# A nanobody against a dinitrogenase cofactor biosynthesis domain

The surface this nanobody covers consists of a strand, a helix and nearby loops, where acidic side chains lie among nonpolar ones. It belongs to a dinitrogenase iron-molybdenum cofactor biosynthesis domain-containing protein from Pseudomonadota.

Target sequence: MRHLRLVESTKVHAMKVKIAFATSDRRAVNQHFGAAESFAVYELGESETRLIEVAEFIETAMDGHEGKLAAKVELLGDCAAVYCNAVGASAIQQLLAKGIQPMRVDEGTLIDELLCSLQRSMANEPPVWLAKHLKKQSVGGRFAEDEEWQE

Starting nanobody: QVQLQESGGGLVQPGGSLRLSCAASGFTSGIRAMYWVRQAPGEGREWVSVIITRSGSTYYADSVKGRFTIARDNVKNTLYLLMDSLKSDDTAVYYCAANAASPGRHIITDHWGQGTQVTVSS

Folding the sequences together gives this model.
């Protein structure tokens, strides 16, 4: 009896992405990326969101050091996106090089509202950067990576 | 309780070298990054160098690049700063810091040592 079928992902594995928010109060996006004193990092799932860390990487004012900027970008390395009020060209380039989508929003935009909006879009029409992260997971990324056929 | 203890500071002549150490203890969850900050008399704090735990990547302020080396011994849980070609304007109190969660909390913040004095003078 041949039983074979490619596992159709009849149930998408629990899809989760990490989203960072440049925030000083963990309520609203209120920081420029380069000057941000802290980032709230949420894990975004289909039916829940969870604050998984608040990264405080301070405290000395940003003075244009590229090394300090690169370190900040490195610390966000698992995130699919970062929301901030402003972001400079150098930071954009470094974030995109790490696969992190920079998102600019008005000061005071509520983190809860952004998370709700993103969560709804996961079911409908996710932004391209989110769709990429979701597609990577839902294509059975374990299969692709385990089999290593990309040589 | 989390603790960071610096050592290795002292008096050295211009062009000399020092090796600072920072012993970390009490961190029950992973430390995300460790770094050095310095404060000269009458000045604000100046970021010096950082090492990222996950990747091992190191970064330096322009004022010390090429002269200072940051390293971490994960077995001893000790951070080092090797300082070469010291100049008089490197004179400062050097603080070790760890970016990590406090015990029993999920918030990651900076934890600071007490500092060690480095004086570069003839």
């Amino acid at each position: 009896m041949r039983h074979l079928r490619l596992v159709e992902s009849t149930k998408v594995h629990a899809m989760k992405v990490k989203i960072a928010f440049a925030t000083s109060d963990r309520r609203a996006v209120n920081q420029h990326f380069g000057a941000a004193e802290s980032f709230a990092v949420y894990e975004l799932g289909e039916s829940e969101t969870r604050l998984i860390e608040v990264a405080e990487f301070i405290e000395t004012a940003m003075d244009g050091h590229e090394g300090k900027l690169a370190a900040k970008v490195e610390l966000l390395g698992d995130c699919a996106a970062v929301y901030c009020n402003a972001v400079g060209a150098s930071a954009i380039q470094q974030l995109l090089a790490k696969g992190i989508q920079p998102m600019r929003v008005d000061e005071g935009t509520l983190i809860d509202e952004l998370l709700c909006s993103l969560q709804r879009s996961m079911a409908n029409e996710p932004p391209v950067w989110l769709a990429k992260h979701l597609k990577k997971q839902s294509v059975g990324g374990r299969f692709a990576e385990d089999e290593e056929w990309q040589e | 309780q989390v603790q960071l203890q610096e050592s290795g500071g002292g008096l050295v002549q211009p062009g000399g070298s020092l090796r600072l150490s920072c012993a970390a203890s009490g961190f029950t969850s992973g430390i995300r990054a460790m770094y050095w900050v310095r404060q000269a008399p009458g000045e604000g704090r100046e970021w010096v160098s950082v090492i990222i735990t996950r990747s091992g990547s190191t970064y330096y302020a322009d004022s010390v690049k090429g002269r200072f080396t940051i390293a971490r011994d994960n077995v001893k849980n000790t951070l080092y700063l090797l300082m070469d070609s010291l100049k008089s304007d490197d004179t400062a109190v050097y603080y070790c810091a760890a970016n990590a969660a406090s015990p029993g909390r999920h918030i990651i913040t900076d934890h600071w040592g007490q500092g060690t004095q480095v004086t570069v003078s003839s």

All structures and outcomes here are computed, and none has been confirmed by experiment. Residues are numbered sequentially along each chain, without an antibody numbering scheme. Each mutant is made from, and compared with, the incumbent, meaning the best design so far.

## CDR2 and CDR3 on the helix and strand

In the binder's CDR2, p.Tyr59Ser replaces a ring that lies against Gly67, Ala70 and Ala71 of the target helix. Is the predicted effect on affinity positive, negative or null?

Result: Negative, so the starting design remains the incumbent. The mutant cannot be placed reliably on the target. Glycine and alanine probably leave a shallow surface that a broad ring covers better than serine can.

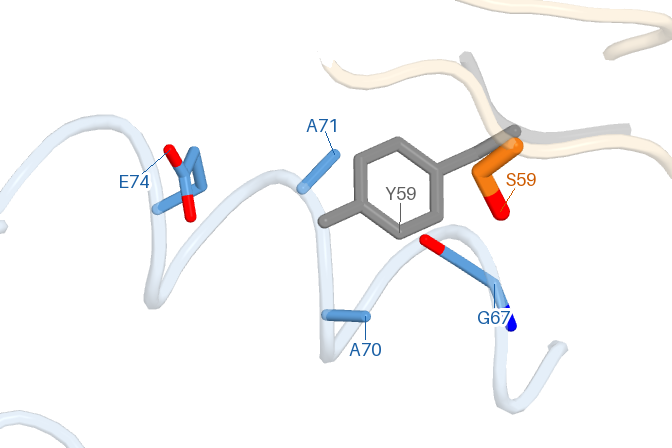
Binder p.Tyr59Ser, with the old side chain gray and the new one orange, beside target Gly67, Ala70, Ala71 and Glu74 in blue. Only one of the repeated predictions is pictured each time, with dashes for its possible hydrogen bonds; the text follows the consensus of the predictions, so the two can differ.

The CDR3 pair p.Thr109Ala/p.Asp110Tyr replaces a threonine that touches and hydrogen-bonds to target Glu56, and an aspartate resting on target Ile58. Going by the prediction, should this pair be avoided?

Result: No, it boosts predicted binding, and this mutant becomes the incumbent. Binder Ala109 only grazes Glu56, while Tyr110 meets target Phe57 as well as Ile58. A ring plausibly suits these nonpolar neighbours better than a carboxylate, but neither mutation can be credited alone.

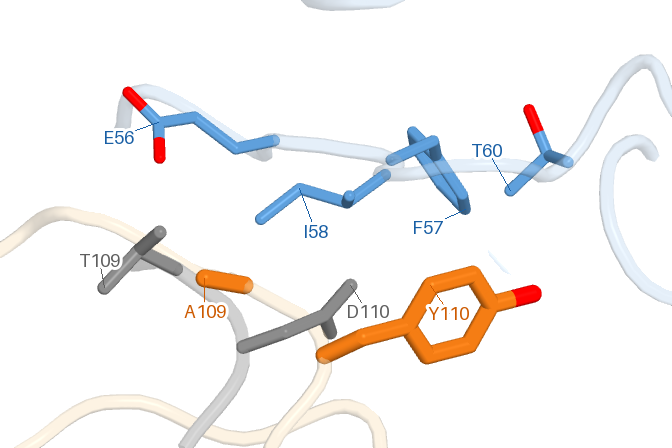
Binder p.Thr109Ala/p.Asp110Tyr with target Glu56, Phe57, Ile58 and Thr60.

In CDR2, p.Arg54Lys exchanges one positive side chain for another at a salt bridge with target Asp78. In what direction, if any, would it move modelled binding?

Result: No direction; it stays about level, and the incumbent keeps arginine. Lysine finds no stable partner on the target, which suggests that this salt bridge adds little.

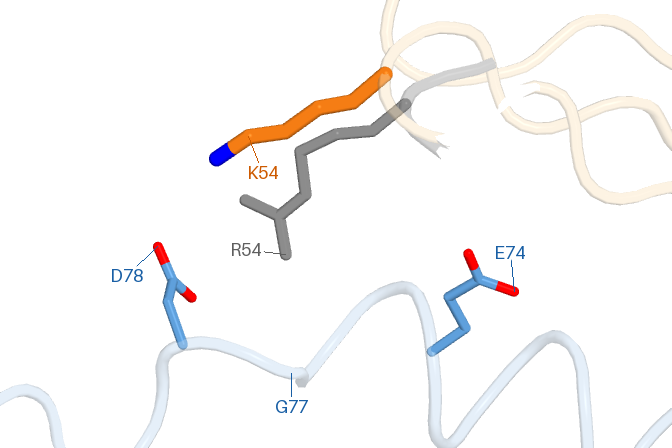
Binder p.Arg54Lys with target Glu74, Gly77 and Asp78.

Also in CDR2, p.Ile52Arg replaces an isoleucine that leans on Glu74 of the target helix. Does it reduce predicted binding?

Result: Yes, sharply, and the mutation is dropped. No dependable arrangement of the complex emerges. Although arginine could in principle pair with glutamate, its long, charged side chain probably fits poorly where a compact nonpolar one sits.

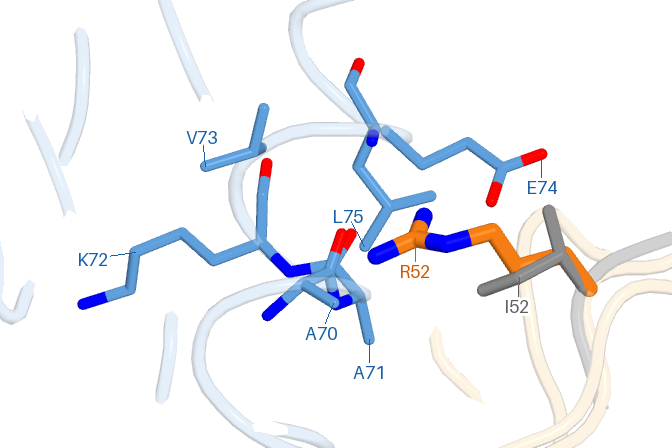
Binder p.Ile52Arg, laid onto the incumbent's pose, with target residues Ala70 through Leu75.

## Along the target strand

In CDR3, p.Ala109Gly removes the methyl group from a residue that only brushes target Glu56. What does it do to the computed strength of the complex?

Result: Nothing notable, so alanine stays. Glycine keeps the same faint contact, and the methyl group appears to contribute little.

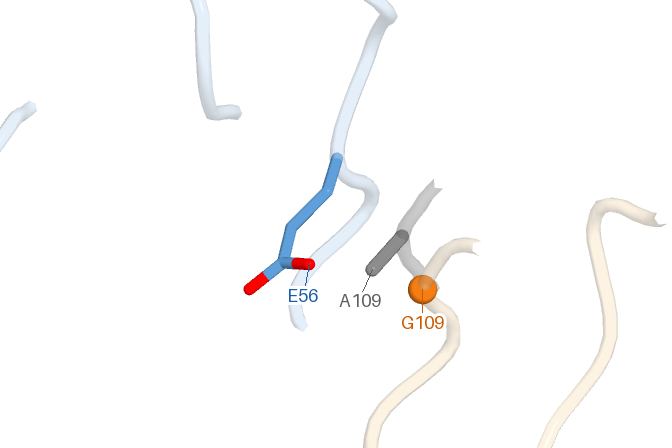
Binder p.Ala109Gly with target Glu56.

The CDR3 mutation p.His106Asn replaces a histidine in marginal contact with the target's Leu51 and Ile52. Is the expected effect on affinity positive, negative or null?

Result: Essentially null, and histidine is retained. Asparagine skims the target's Arg50 and Ile52, apparently trading one light touch for another.

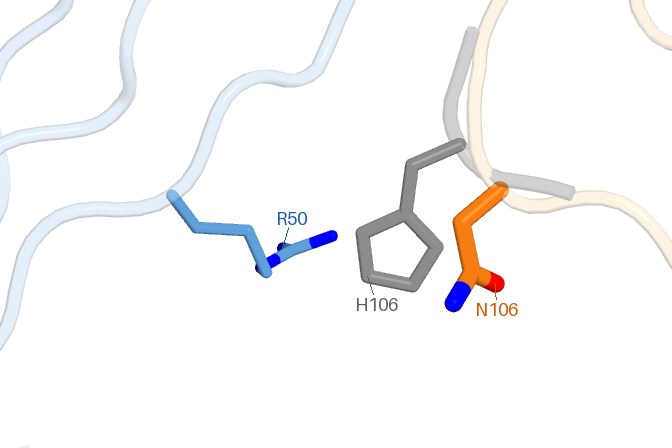
Binder p.His106Asn near target Arg50, with the old binder laid onto the new pose.

In CDR1, p.Arg32Phe replaces an arginine that forms a salt bridge with target Glu53 and a hydrogen bond to the backbone of target Leu75. Do the predictions advise avoiding it?

Result: Yes, predicted binding drops steeply, and arginine stays. The mutant's position on the target is uncertain. Phenylalanine can supply neither the charge nor the hydrogen bond, a likely reason for the loss.

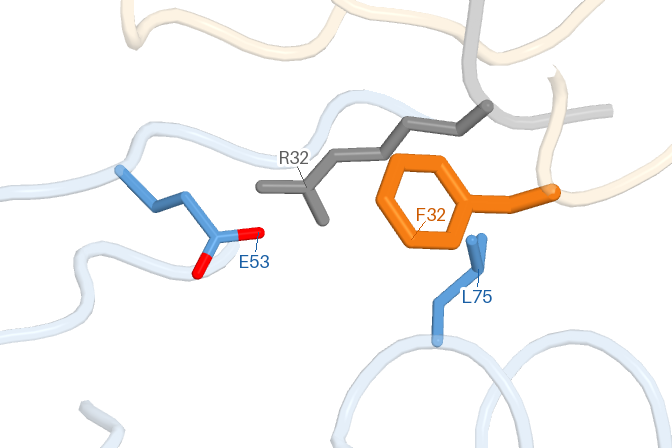
Binder p.Arg32Phe with target Glu53 and Leu75.

Back in CDR3, p.Tyr110Met puts a flexible chain in place of the ring lying on target Phe57 and Ile58. Which way, if at all, would it move predicted binding?

Result: Upward, making this mutant the incumbent. Binder Met110 gives up Phe57 but rests against target Glu56 and Ile58, with a backbone hydrogen bond to Glu56. Binder Val37, in the framework, now reaches Ile58 too. The slimmer side chain may let the two proteins settle closer together.

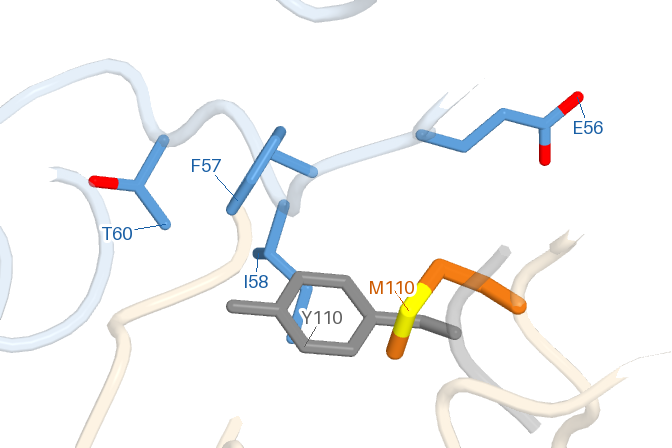
Binder p.Tyr110Met with target Glu56, Phe57, Ile58 and Thr60.

## Around the target helix

In CDR2, p.Ile52Tyr substitutes an aromatic ring for the isoleucine nestled against target Glu74 and Leu75. Does it reduce modelled binding?

Result: Yes, greatly, and the incumbent stands. There is no trustworthy bound structure to inspect. Since uncharged tyrosine fares badly here just as arginine does, limited room is a plausible shared cause.

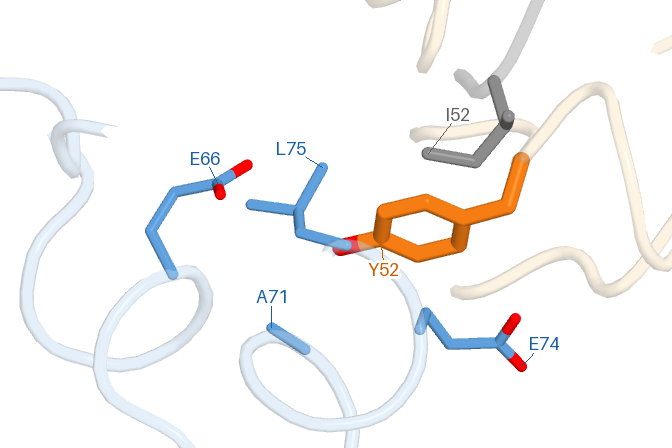
Binder p.Ile52Tyr with target Glu66, Ala71, Glu74 and Leu75.

The CDR1 mutation p.Arg32Trp removes the arginine that pairs with target Glu53, lies against target Leu75 and hydrogen-bonds to that leucine's backbone. What does it do to the predicted strength of the complex?

Result: It weakens it, and is not kept. Tryptophan contacts both target residues, and binder Ile52 gains a contact with target Ala71, but the salt bridge and hydrogen bond are gone. As with phenylalanine, aromatic bulk seems a poor substitute for arginine's polar interactions.

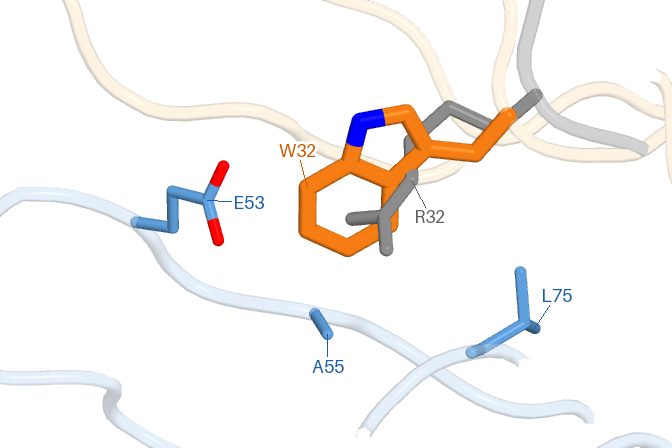
Binder p.Arg32Trp with target Glu53, Ala55 and Leu75.

The pair p.Ile52His/p.Met110Arg alters two binder sites. The isoleucine touches target Glu74 and Leu75, while the methionine touches target Glu56 and Ile58 and makes a backbone hydrogen bond to Glu56. Is the computed effect on affinity positive, negative or null?

Result: Strongly negative, and neither mutation is carried forward. The complex cannot be modelled with confidence. Both mutations put polar groups in place of nonpolar packing, and the other substitutions at binder position 52 make histidine a suspect, but the two effects cannot be separated.

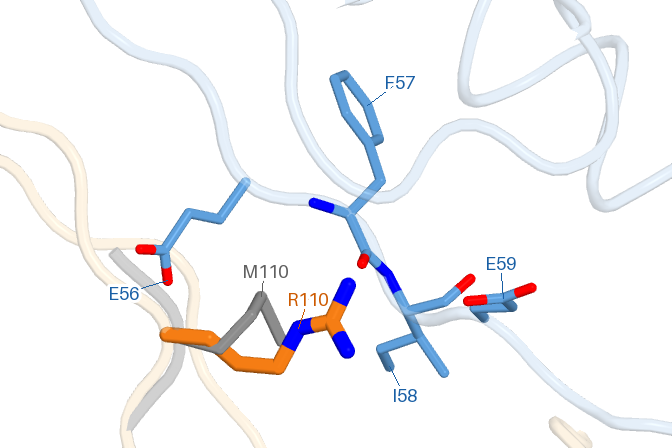
Binder p.Met110Arg, with the mutant laid onto the incumbent's pose, beside target Glu56, Phe57, Ile58 and Glu59.

In CDR2, p.Tyr59Gln replaces the tyrosine that covers target Gly67, Ala70 and Ala71 and, in this incumbent, hydrogen-bonds to target Glu74. On the computed evidence, should it be avoided?

Result: Yes, expected binding falls a long way, so tyrosine remains. The mutant finds no convincing placement. Glutamine, like serine, can form hydrogen bonds, so what both lack is probably the ring's flat surface and reach.

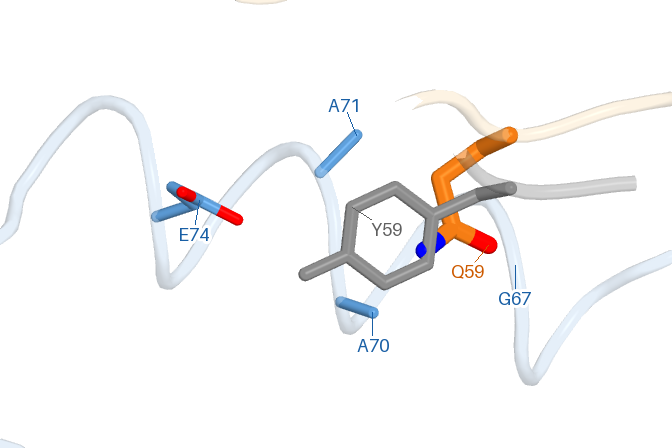
Binder p.Tyr59Gln with target Gly67, Ala70, Ala71 and Glu74.

## CDR3 beside target Glu53 and Glu56

At the start of CDR3, p.Asn99Ser shortens a residue that scarcely reaches target Glu56 in the incumbent. In what direction, if any, would it move predicted binding?

Result: It stays roughly put, and asparagine is kept. Serine grazes target Glu53. Binder His106 gains contact with target Arg50, and binder Ile107 with target Leu51 and Glu53. Meanwhile binder Ala33 leaves target Leu75, and binder Tyr35 and Val37 leave target Ile58. These gains and losses may cancel.

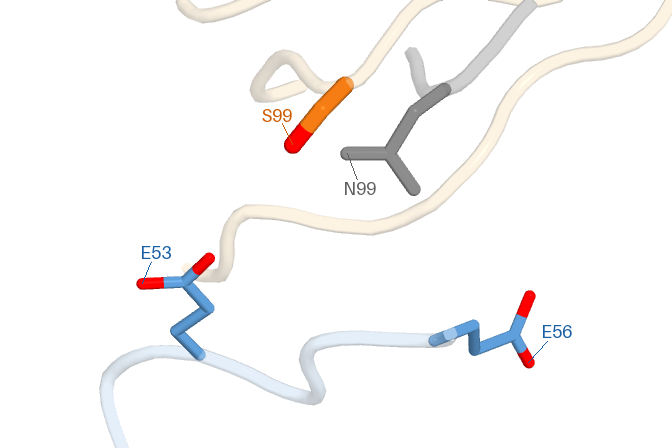
Binder p.Asn99Ser with target Glu53 and Glu56.

The binder pair p.Ile108Leu/p.Ala109Ile changes an isoleucine resting on target Glu53 and an alanine just within reach of target Glu56. Does it reduce computed binding?

Result: No, it holds about steady, and the incumbent is unchanged. Leucine keeps the Glu53 contact, and the new isoleucine sits more fully against Glu56. Extra nonpolar contact with this charged residue seems to offer little, though neither mutation is tested alone.

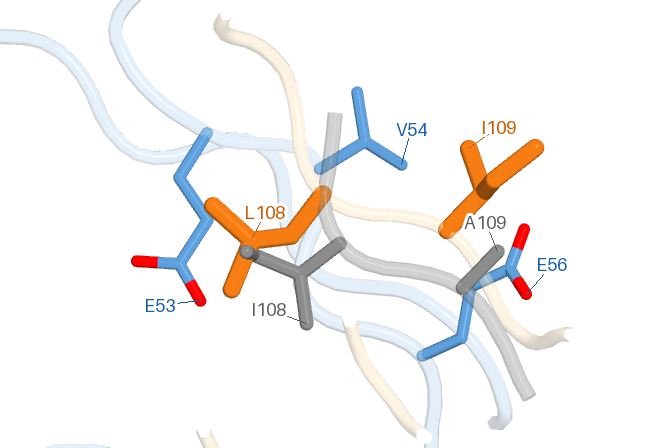
Binder p.Ile108Leu/p.Ala109Ile with target Glu53, Val54 and Glu56.

The binder mutation p.Met110Ile brings in a branched side chain where methionine contacts target Glu56 and Ile58 and forms a backbone hydrogen bond to Glu56. What does it do to the modelled strength of the complex?

Result: It strengthens it greatly, and this mutant becomes the incumbent. Isoleucine keeps those interactions and adds target Phe57. Binder His106 gains a hydrogen bond to the backbone of target Ile52 and a backbone-to-backbone bond with target Val54. Binder Arg32 loses its hydrogen bond to target Leu75, and binder Ile107 its contact with Val54. Because β-branched residues favor extended backbones, isoleucine may align CDR3 with the target strand while covering the nonpolar patch.

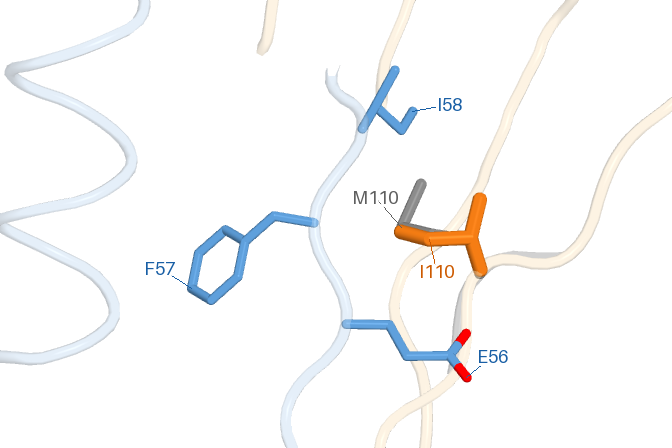
Binder p.Met110Ile with target Glu56, Phe57 and Ile58.

## The whole interface

The best design overall carries p.Thr109Ala/p.Asp110Ile relative to the starting nanobody, and is predicted to bind far better, in a confidently modelled complex.

Final nanobody: QVQLQESGGGLVQPGGSLRLSCAASGFTSGIRAMYWVRQAPGEGREWVSVIITRSGSTYYADSVKGRFTIARDNVKNTLYLLMDSLKSDDTAVYYCAANAASPGRHIIAIHWGQGTQVTVSS

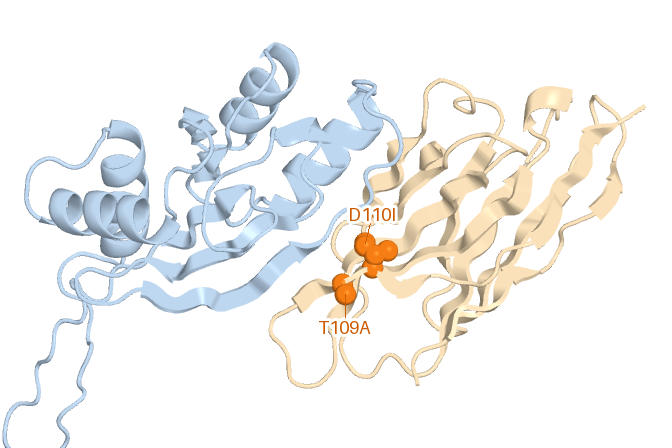
The whole final complex, with the target pale blue, the binder pale orange and the side chains of p.Thr109Ala/p.Asp110Ile as orange spheres.

Against target Phe57 and Ile58, the predictions favor a nonpolar side chain at binder position 110, with isoleucine ahead of methionine and methionine ahead of tyrosine. Binder Tyr35, Val37 and Trp112 also gather around Ile58, while binder His106 and Ile108 pair their backbones with the target strand.

On the helix, they favor the ring of binder Tyr59 over the small target residues, and the compact binder Ile52 against target Glu74 and Leu75. Opposite target Glu53, they favor the positive charge of binder Arg32. Binder positions 54, 99, 106, 108 and 109 tolerate the substitutions tried.

The changes predicted to cost binding, and so the ones to avoid in the binder, are aromatic residues at 32, bulky or charged residues at 52, and smaller polar residues in place of the ring at 59.